# A nanobody against a Francisella S4 domain protein

The starting design is a nanobody (VHH) that sits mostly on loops of an S4 domain-containing protein from Francisella tularensis.

Target: SNRFHQNIIMHPKEAGKRIDVAINEHFEHFSRAQIQKWLKEGSITVNGRATKTKHIVLGDEEVEINIDLLPTNVLIDEDINLKINFEDDDIIVIDKPVNM

Starting nanobody: QVQLVESGGRLVQTGGSLRLSCAASGDTFSIEIIGWFRQAPGKEREFVAAIDWDDGETYYADSVAGRFTISRDNAKNTVALQMNSLKPEDTAIYYCAADDEYTTFYGDGYWGQGTQVTVSS

The two are predicted to dock like this:
Amino acid sequence: SNRFHQNIIMHPKEAGKRIDVAINEHFEHFSRAQIQKWLKEGSITVNGRATKTKHIVLGDEEVEINIDLLPTNVLIDEDINLKINFEDDDIIVIDKPVNM
Amino acid sequence: QVQLVESGGRLVQTGGSLRLSCAASGDTFSIEIIGWFRQAPGKEREFVAAIDWDDGETYYADSVAGRFTISRDNAKNTVALQMNSLKPEDTAIYYCAADDEYTTFYGDGYWGQGTQVTVSS
Repeated sequence: SNRFHQNIIMHPKEAGKRIDVAINEHFEHFSRAQIQKWLKEGSITVNGRATKTKHIVLGDEEVEINIDLLPTNVLIDEDINLKINFEDDDIIVIDKPVNM
Repeated sequence: QVQLVESGGRLVQTGGSLRLSCAASGDTFSIEIIGWFRQAPGKEREFVAAIDWDDGETYYADSVAGRFTISRDNAKNTVALQMNSLKPEDTAIYYCAADDEYTTFYGDGYWGQGTQVTVSS
């Protein structure tokens, strides 16, 4: 399974950024367009609610990301440079697949 | 293209009030968010306030919440920042900024030239 589930807290130094930009800076391997899609469909929530992509970060928002990474979606970006982040129960370790 | 021109910056005393104005021109119907940032000498530019052009939702930095009010007049394509209870720490160049569907504040968005606000003790 390719379930990605993480919580992050926006920092006060991020205040003034659009939420879609701020999330993208935390997760560089996703595109901004994909983050916008997840925000619109509620797969990313801000303070427990679905939120518009142009929401302005104030620096204390709890952002929850809970998405399915389907093999087709992963293969859209064949040259993925991924970072490992262990912050919750459903952390996905994504590497360049050899036989995945 | 969007052009932004700020006005209203001047010298005021601590505890005073000041109203800044930002006039938008050009392709203004494409604006999604417009707001204010400020930069004091030797410091990084910081967010002050913003307003969603469509639904009117407002956002304020914690340092100005309760003292500043952002508002818009879509008929005149202007955004105002009413600044009350001013402190010396509010001294800065204030910039109006906007984004649209394709731009962001922190990327290739639209910025004014800035207006100086100085708060004396």

Numbering is sequential along each chain. The binder's acidic CDR2 faces target Lys52 and Lys54, CDR1 reaches target Arg18, and framework Phe47 rests against target Ala15, Gly16 and Ile56. No binding was measured; all structures and effects here are computed predictions. Each candidate is compared with the baseline, the best design so far.

## CDR2 charges and CDR3 contacts

Do D55G and Y106R weaken or strengthen predicted binding? Asp55 forms a salt bridge with target Lys52; Tyr106 lies against target Lys17 and hydrogen-bonds to the Ala15 backbone. They weaken it greatly. Neither replacement holds a steady contact, and Asp52 loses its bridge to target Lys54. The added positive charge probably suits this basic surface poorly.

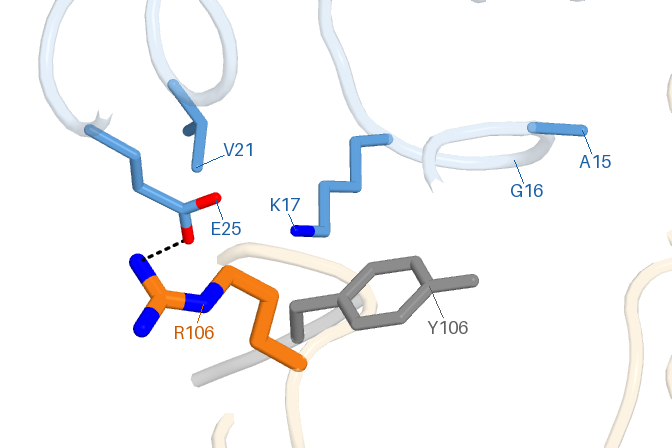
Y106R near target Ala15, Gly16 and Lys17, with the old side chain gray, the new one orange and target residues blue. Each close-up shows one of several predicted models, with close polar atoms joined by dashes; the text counts only contacts that most of the models share.

Is a candidate with E57Q and D99W predicted to bind more tightly? Glu57 pairs with target Lys52, while CDR3's Asp99 grazes target Arg18. No, modelled binding is weaker. Gln57 offers that lysine only a hydrogen bond, and Trp99 bonds to the target's Gly16 backbone. Lost packing against target Lys54 and Lys17 may add to the cost.

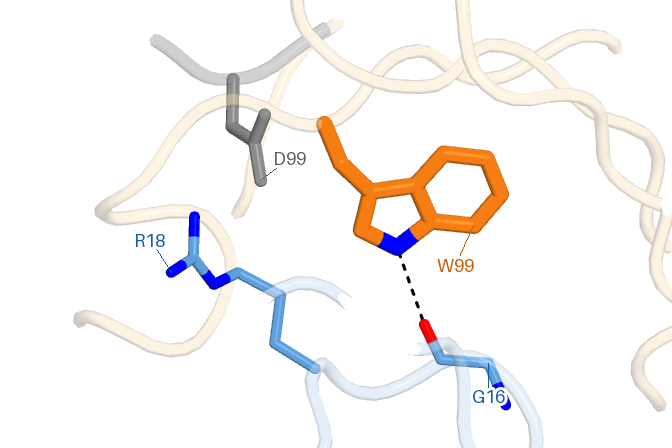
D99W beside target Gly16 and Arg18.

Which way does predicted affinity move with I33G, D55N and D99R? CDR1's Ile33 rests on target Lys54 and Ile56, while the aspartates face target Lys52 and Arg18. Sharply downward. The model cannot place the binder reliably; lost packing and lost negative charge are both plausible causes.

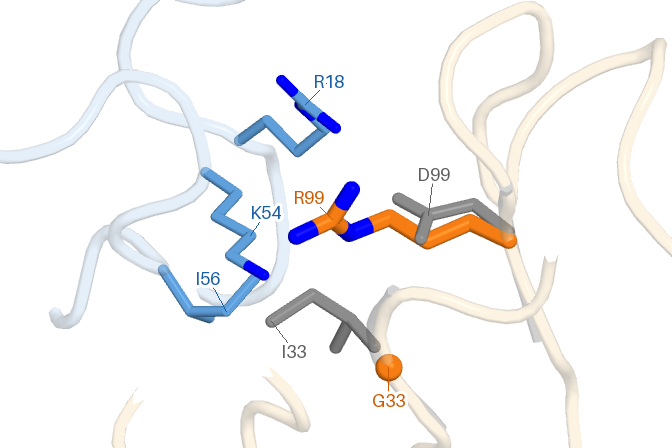
D99R and I33G, overlaid on the earlier pose, with target Arg18, Lys54 and Ile56.

Do Y59F, D99S and T104K strengthen or weaken modelled binding? CDR2's Tyr59 covers target His55 and Ile56, Asp99 brushes target Arg18, and Thr104 meets the target's helical Val21. They weaken it severely. No dependable pose emerges, so the cause is uncertain, though the charge again shifts toward positive.

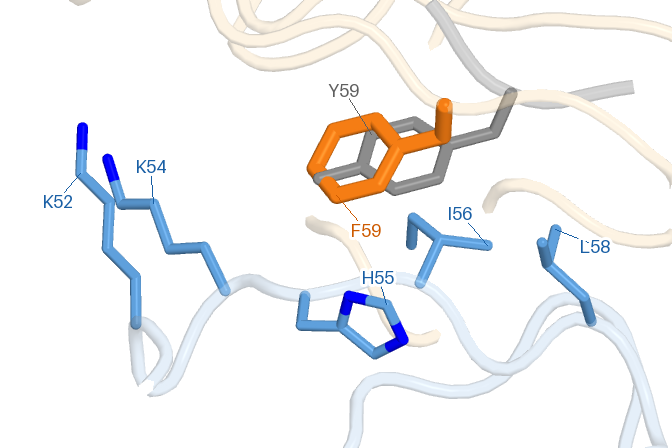
Y59F near target Lys52, His55 and Ile56.

## CDR1 and its partners

Should E32D with D99E bind more tightly than the baseline? Glu32 bridges to target Arg18, which Asp99 only skims. No, predicted binding is weaker. Asp32 keeps the bridge and Glu99 settles against the arginine, so the contacts do not explain the decline.

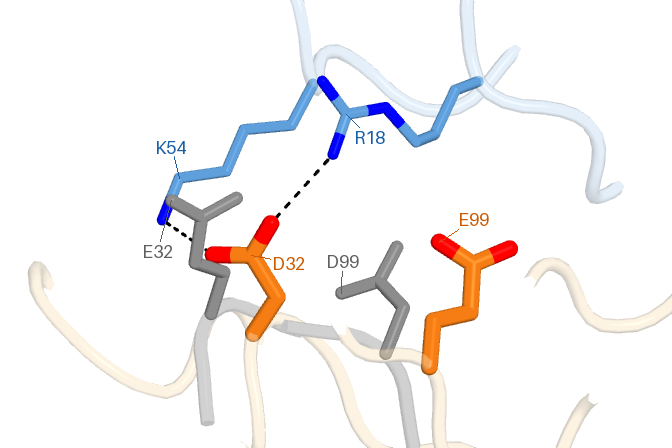
E32D and D99E with target Arg18 and Lys54.

Where does computed affinity go with I33L and D52Y? Ile33 touches target Lys54 and Ile56; Asp52 bridges target Lys52 and Lys54. Steeply downward. Leu33 retains only Ile56, and Tyr52 lies against Lys54 and bonds to its backbone. A neutral ring probably cannot replace a carboxylate between lysines.

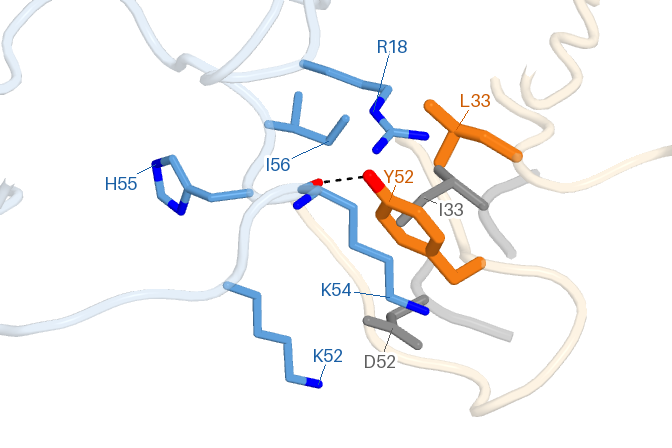
D52Y and I33L near target Lys52, Lys54 and Ile56.

Do E32R and D100E weaken or strengthen predicted binding? Glu32 pairs with target Arg18, and Asp100 sits at that residue's fringe. They weaken it greatly. The pose becomes uncertain, perhaps because Arg32 on the binder would repel its former partner.

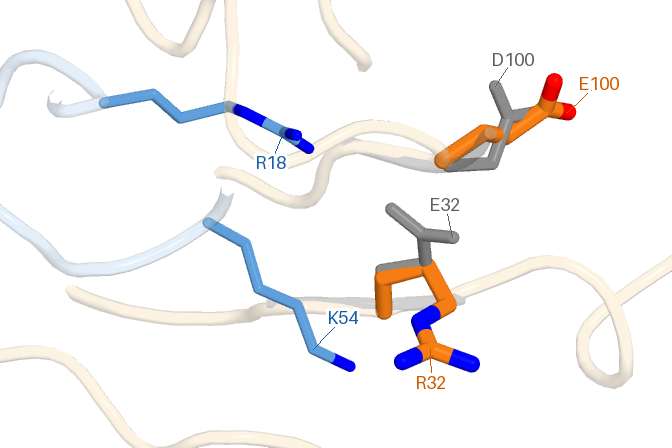
E32R and D100E, overlaid on the earlier pose, with target Arg18 and Lys54.

Is tighter binding expected from I33E, Y59H and T104M? The original residues contact target Lys54 and Ile56, His55 and Ile56, and Val21, respectively. No, it is predicted to be far weaker. No reliable pose remains, suggesting that added negative charge cannot compensate for disturbing these packing sites together.

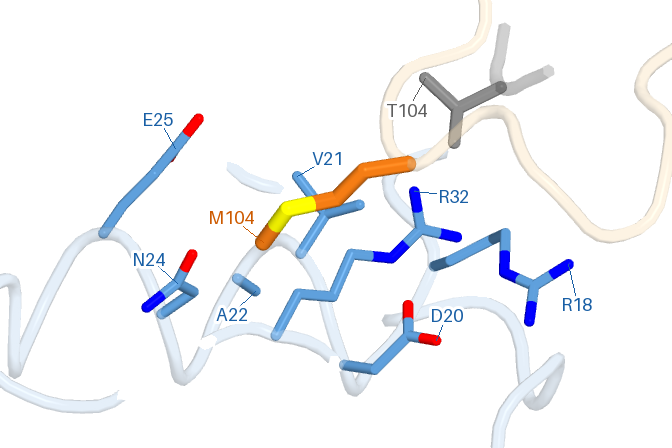
T104M, overlaid on the earlier pose, near target Arg18, Val21 and Arg32.

## Around the target's Lys52 to Leu58 stretch

Which direction does predicted affinity take with Y59N and T104L? Tyr59 lies over target His55 and Ile56, and Thr104 against target Val21. Far downward. The model finds no convincing placement. Asparagine may cover too little surface, or leucine may be too bulky.

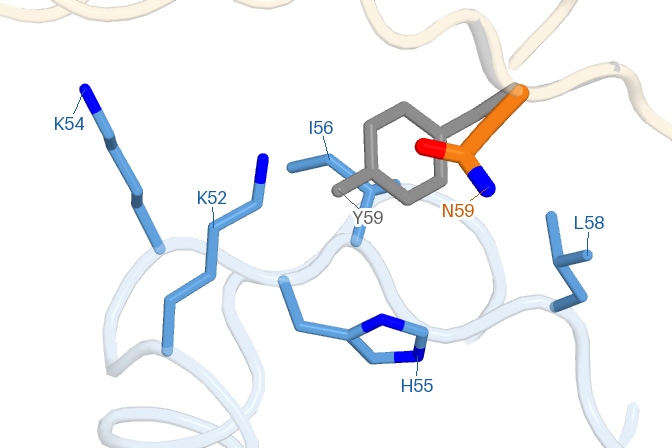
Y59N, overlaid on the earlier pose, near target His55, Ile56 and Leu58.

Do I33M, Y59W and Y106F strengthen or weaken modelled binding? Ile33 meets target Lys54 and Ile56, Tyr59 meets target His55 and Ile56, and Tyr106 meets target Ala15 and Lys17. Neither; it is about steady, and the baseline stays. Met33 keeps the same partners, Trp59 extends to target Lys52 and Leu58, and Phe106 trades the Ala15 hydrogen bond for contact with target Gly16. Gains and losses may cancel.

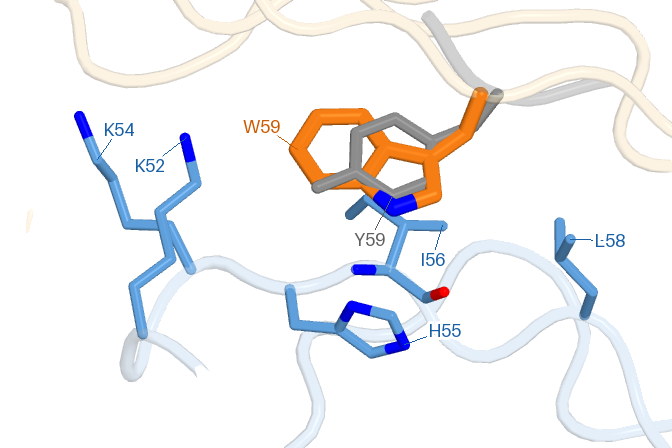
Y59W with target Lys52, His55, Ile56 and Leu58.

Is a candidate with E32D, I33N and E101D predicted to bind more tightly? Glu32 bridges target Arg18, Ile33 rests on target Lys54 and Ile56, and CDR3's Glu101 has no stable partner. Yes, and it becomes the baseline. Asp32 keeps its bridge and also touches Lys54, Asn33 bonds to the Lys54 backbone while retaining Ile56, and Asp101 stays free. Tyr59 now reaches target Leu58. An amide meeting exposed backbone plausibly helps, though no substitution is isolated.

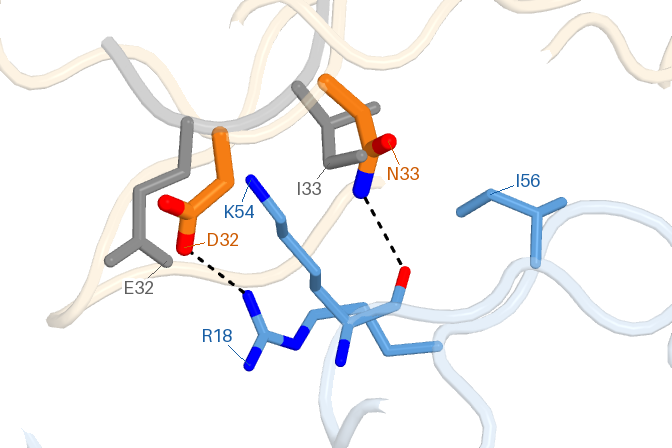
I33N and E32D with target Arg18, Lys54 and Ile56.

How does computed affinity move with N33M and D52W? Asn33 holds the target's Lys54 backbone and Ile56, and Asp52 pairs with target Lys52 and Lys54. Sharply downward. The pose is no longer dependable. Met33 was tolerated earlier, which casts more suspicion on Trp52.

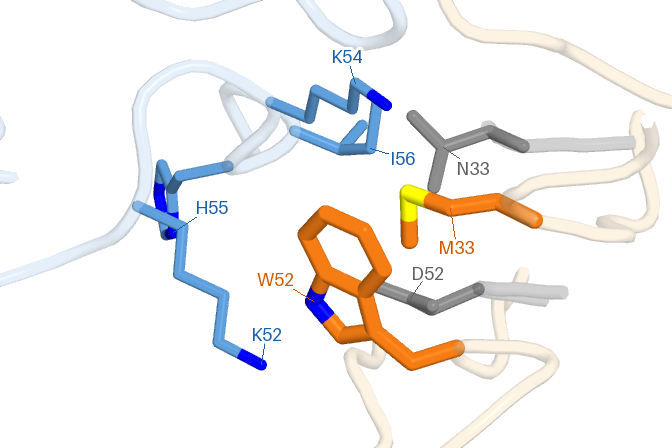
D52W and N33M near target Lys52, Lys54 and Ile56.

Do D52W, Y102S and F105Y weaken or strengthen predicted binding? Asp52 bridges those target lysines; in CDR3, Tyr102 has no lasting contact and Phe105 leans on target Ile56. They weaken it severely. The binder cannot be placed with confidence, and losing Asp52 is again a likely contributor.

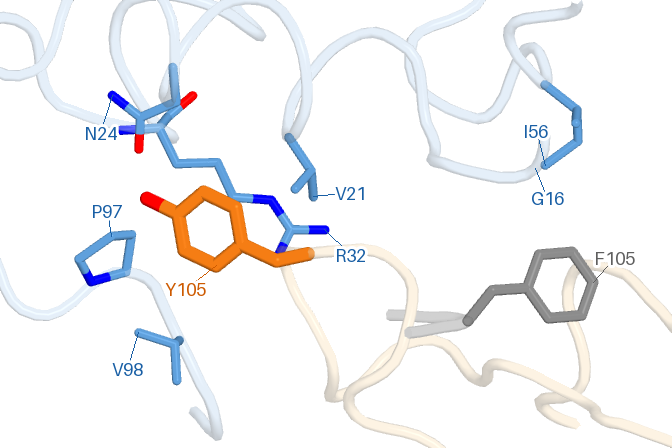
F105Y, overlaid on the earlier pose, near target Gly16, Val21 and Ile56.

Should D52M with Y59H bind more tightly? Asp52 engages target Lys52 and Lys54; Tyr59 bonds to Lys52 and covers target His55, Ile56 and Leu58. No, modelled binding is far weaker. There is no trustworthy pose. Even a flexible replacement for Asp52 appears inadequate, although His59 may share the blame.

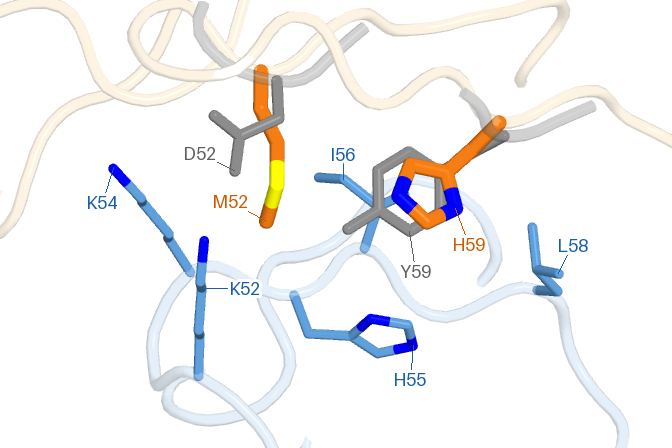
Y59H and D52M near target Lys52, Lys54, His55 and Ile56.

Which way does predicted affinity go with D54E and Y59G? Asp54 pairs with target Lys54, and Tyr59 spans target Lys52, His55, Ile56 and Leu58. Downward. Glu54 preserves the bridge, but Gly59 merely brushes Leu58. Tyr106's added contacts with target Ala15 and Gly16 apparently cannot offset the missing ring.

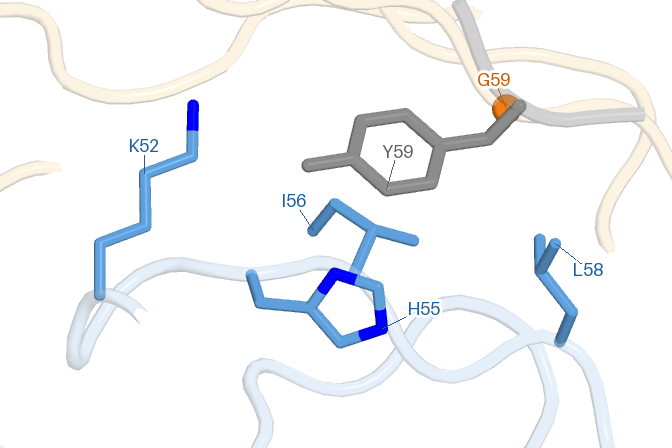
Y59G with target Lys52, His55, Ile56 and Leu58.

## CDR3 beside the target's arginines

Do D100T and T103R strengthen or weaken modelled binding? Asp100 grazes target Arg18, and Thr103 skims target Arg18 and Arg32. They strengthen it, and both are carried forward. Thr100 hydrogen-bonds to Arg18 through backbone, while Arg103 has no steady partner. Asp101 now bridges target Arg32 and bonds to target Gln36, despite approaching the like-charged target Asp20. The gain may come from a repositioned loop.

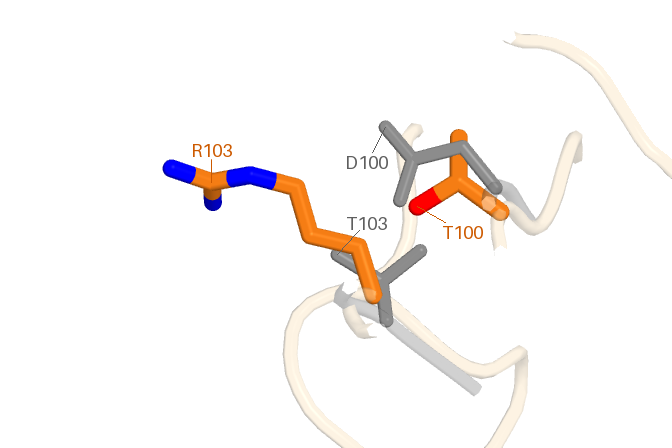
D100T and T103R, with no target residue close enough to draw.

Are D99E and T104P predicted to bind more tightly than the baseline? Asp99 now lies against target Arg18 and bridges to it, while Thr104 touches target Arg18 and Val21. Yes, and both are kept. Glu99 retains only packing against Arg18, and Pro104 only Val21. Phe47 and Phe105 lose target Ile56, and Tyr59 loses target Leu58. These contacts do not explain the gain; proline may stiffen the loop favorably.

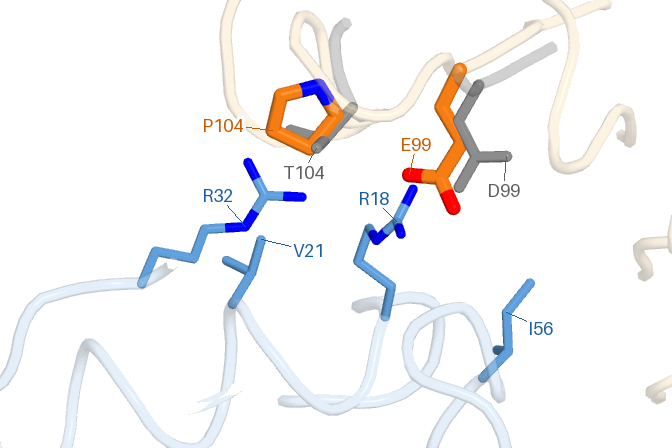
T104P and D99E near target Arg18, Val21 and Arg32.

## What the target wants

The best design carries E32D, I33N, D99E, D100T, E101D, T103R and T104P. It has a confidently modelled interface and is predicted to bind far better than the start.

Final nanobody: QVQLVESGGRLVQTGGSLRLSCAASGDTFSIDNIGWFRQAPGKEREFVAAIDWDDGETYYADSVAGRFTISRDNAKNTVALQMNSLKPEDTAIYYCAAETDYRPFYGDGYWGQGTQVTVSS

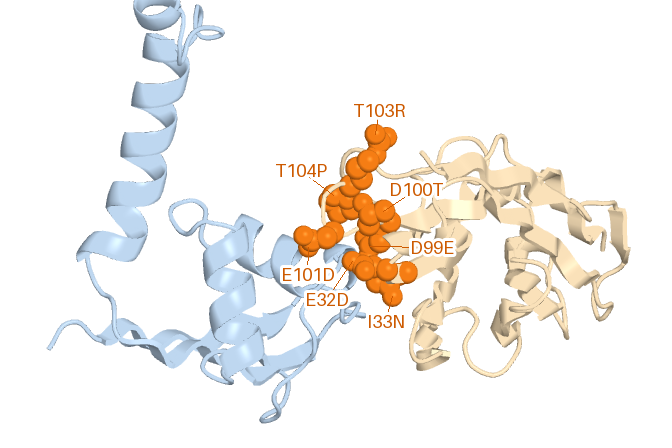
The final complex, with the target pale blue, the binder pale orange and substituted side chains as orange spheres.

The predictions favor acids at binder positions 52, 54, 55 and 57, facing target Lys52 and Lys54, and at 32 and 101, facing target Arg18 and Arg32. They favor asparagine at 33 for the target's Lys54 backbone, tyrosine or perhaps tryptophan at 59 over target His55 and Ile56, and aromatic Phe47 and Tyr106 along the target's Ala15 to Lys17 loop. In CDR3, the best design has a backbone hydrogen bond at 100 and a compact proline at 104 against target Val21.

They disfavor replacing Asp52 or Asp55, shrinking Tyr59, putting long side chains at 104, and placing positive charge directly opposite the target's basic residues. Because substitutions always came in groups, each of these preferences is an inference.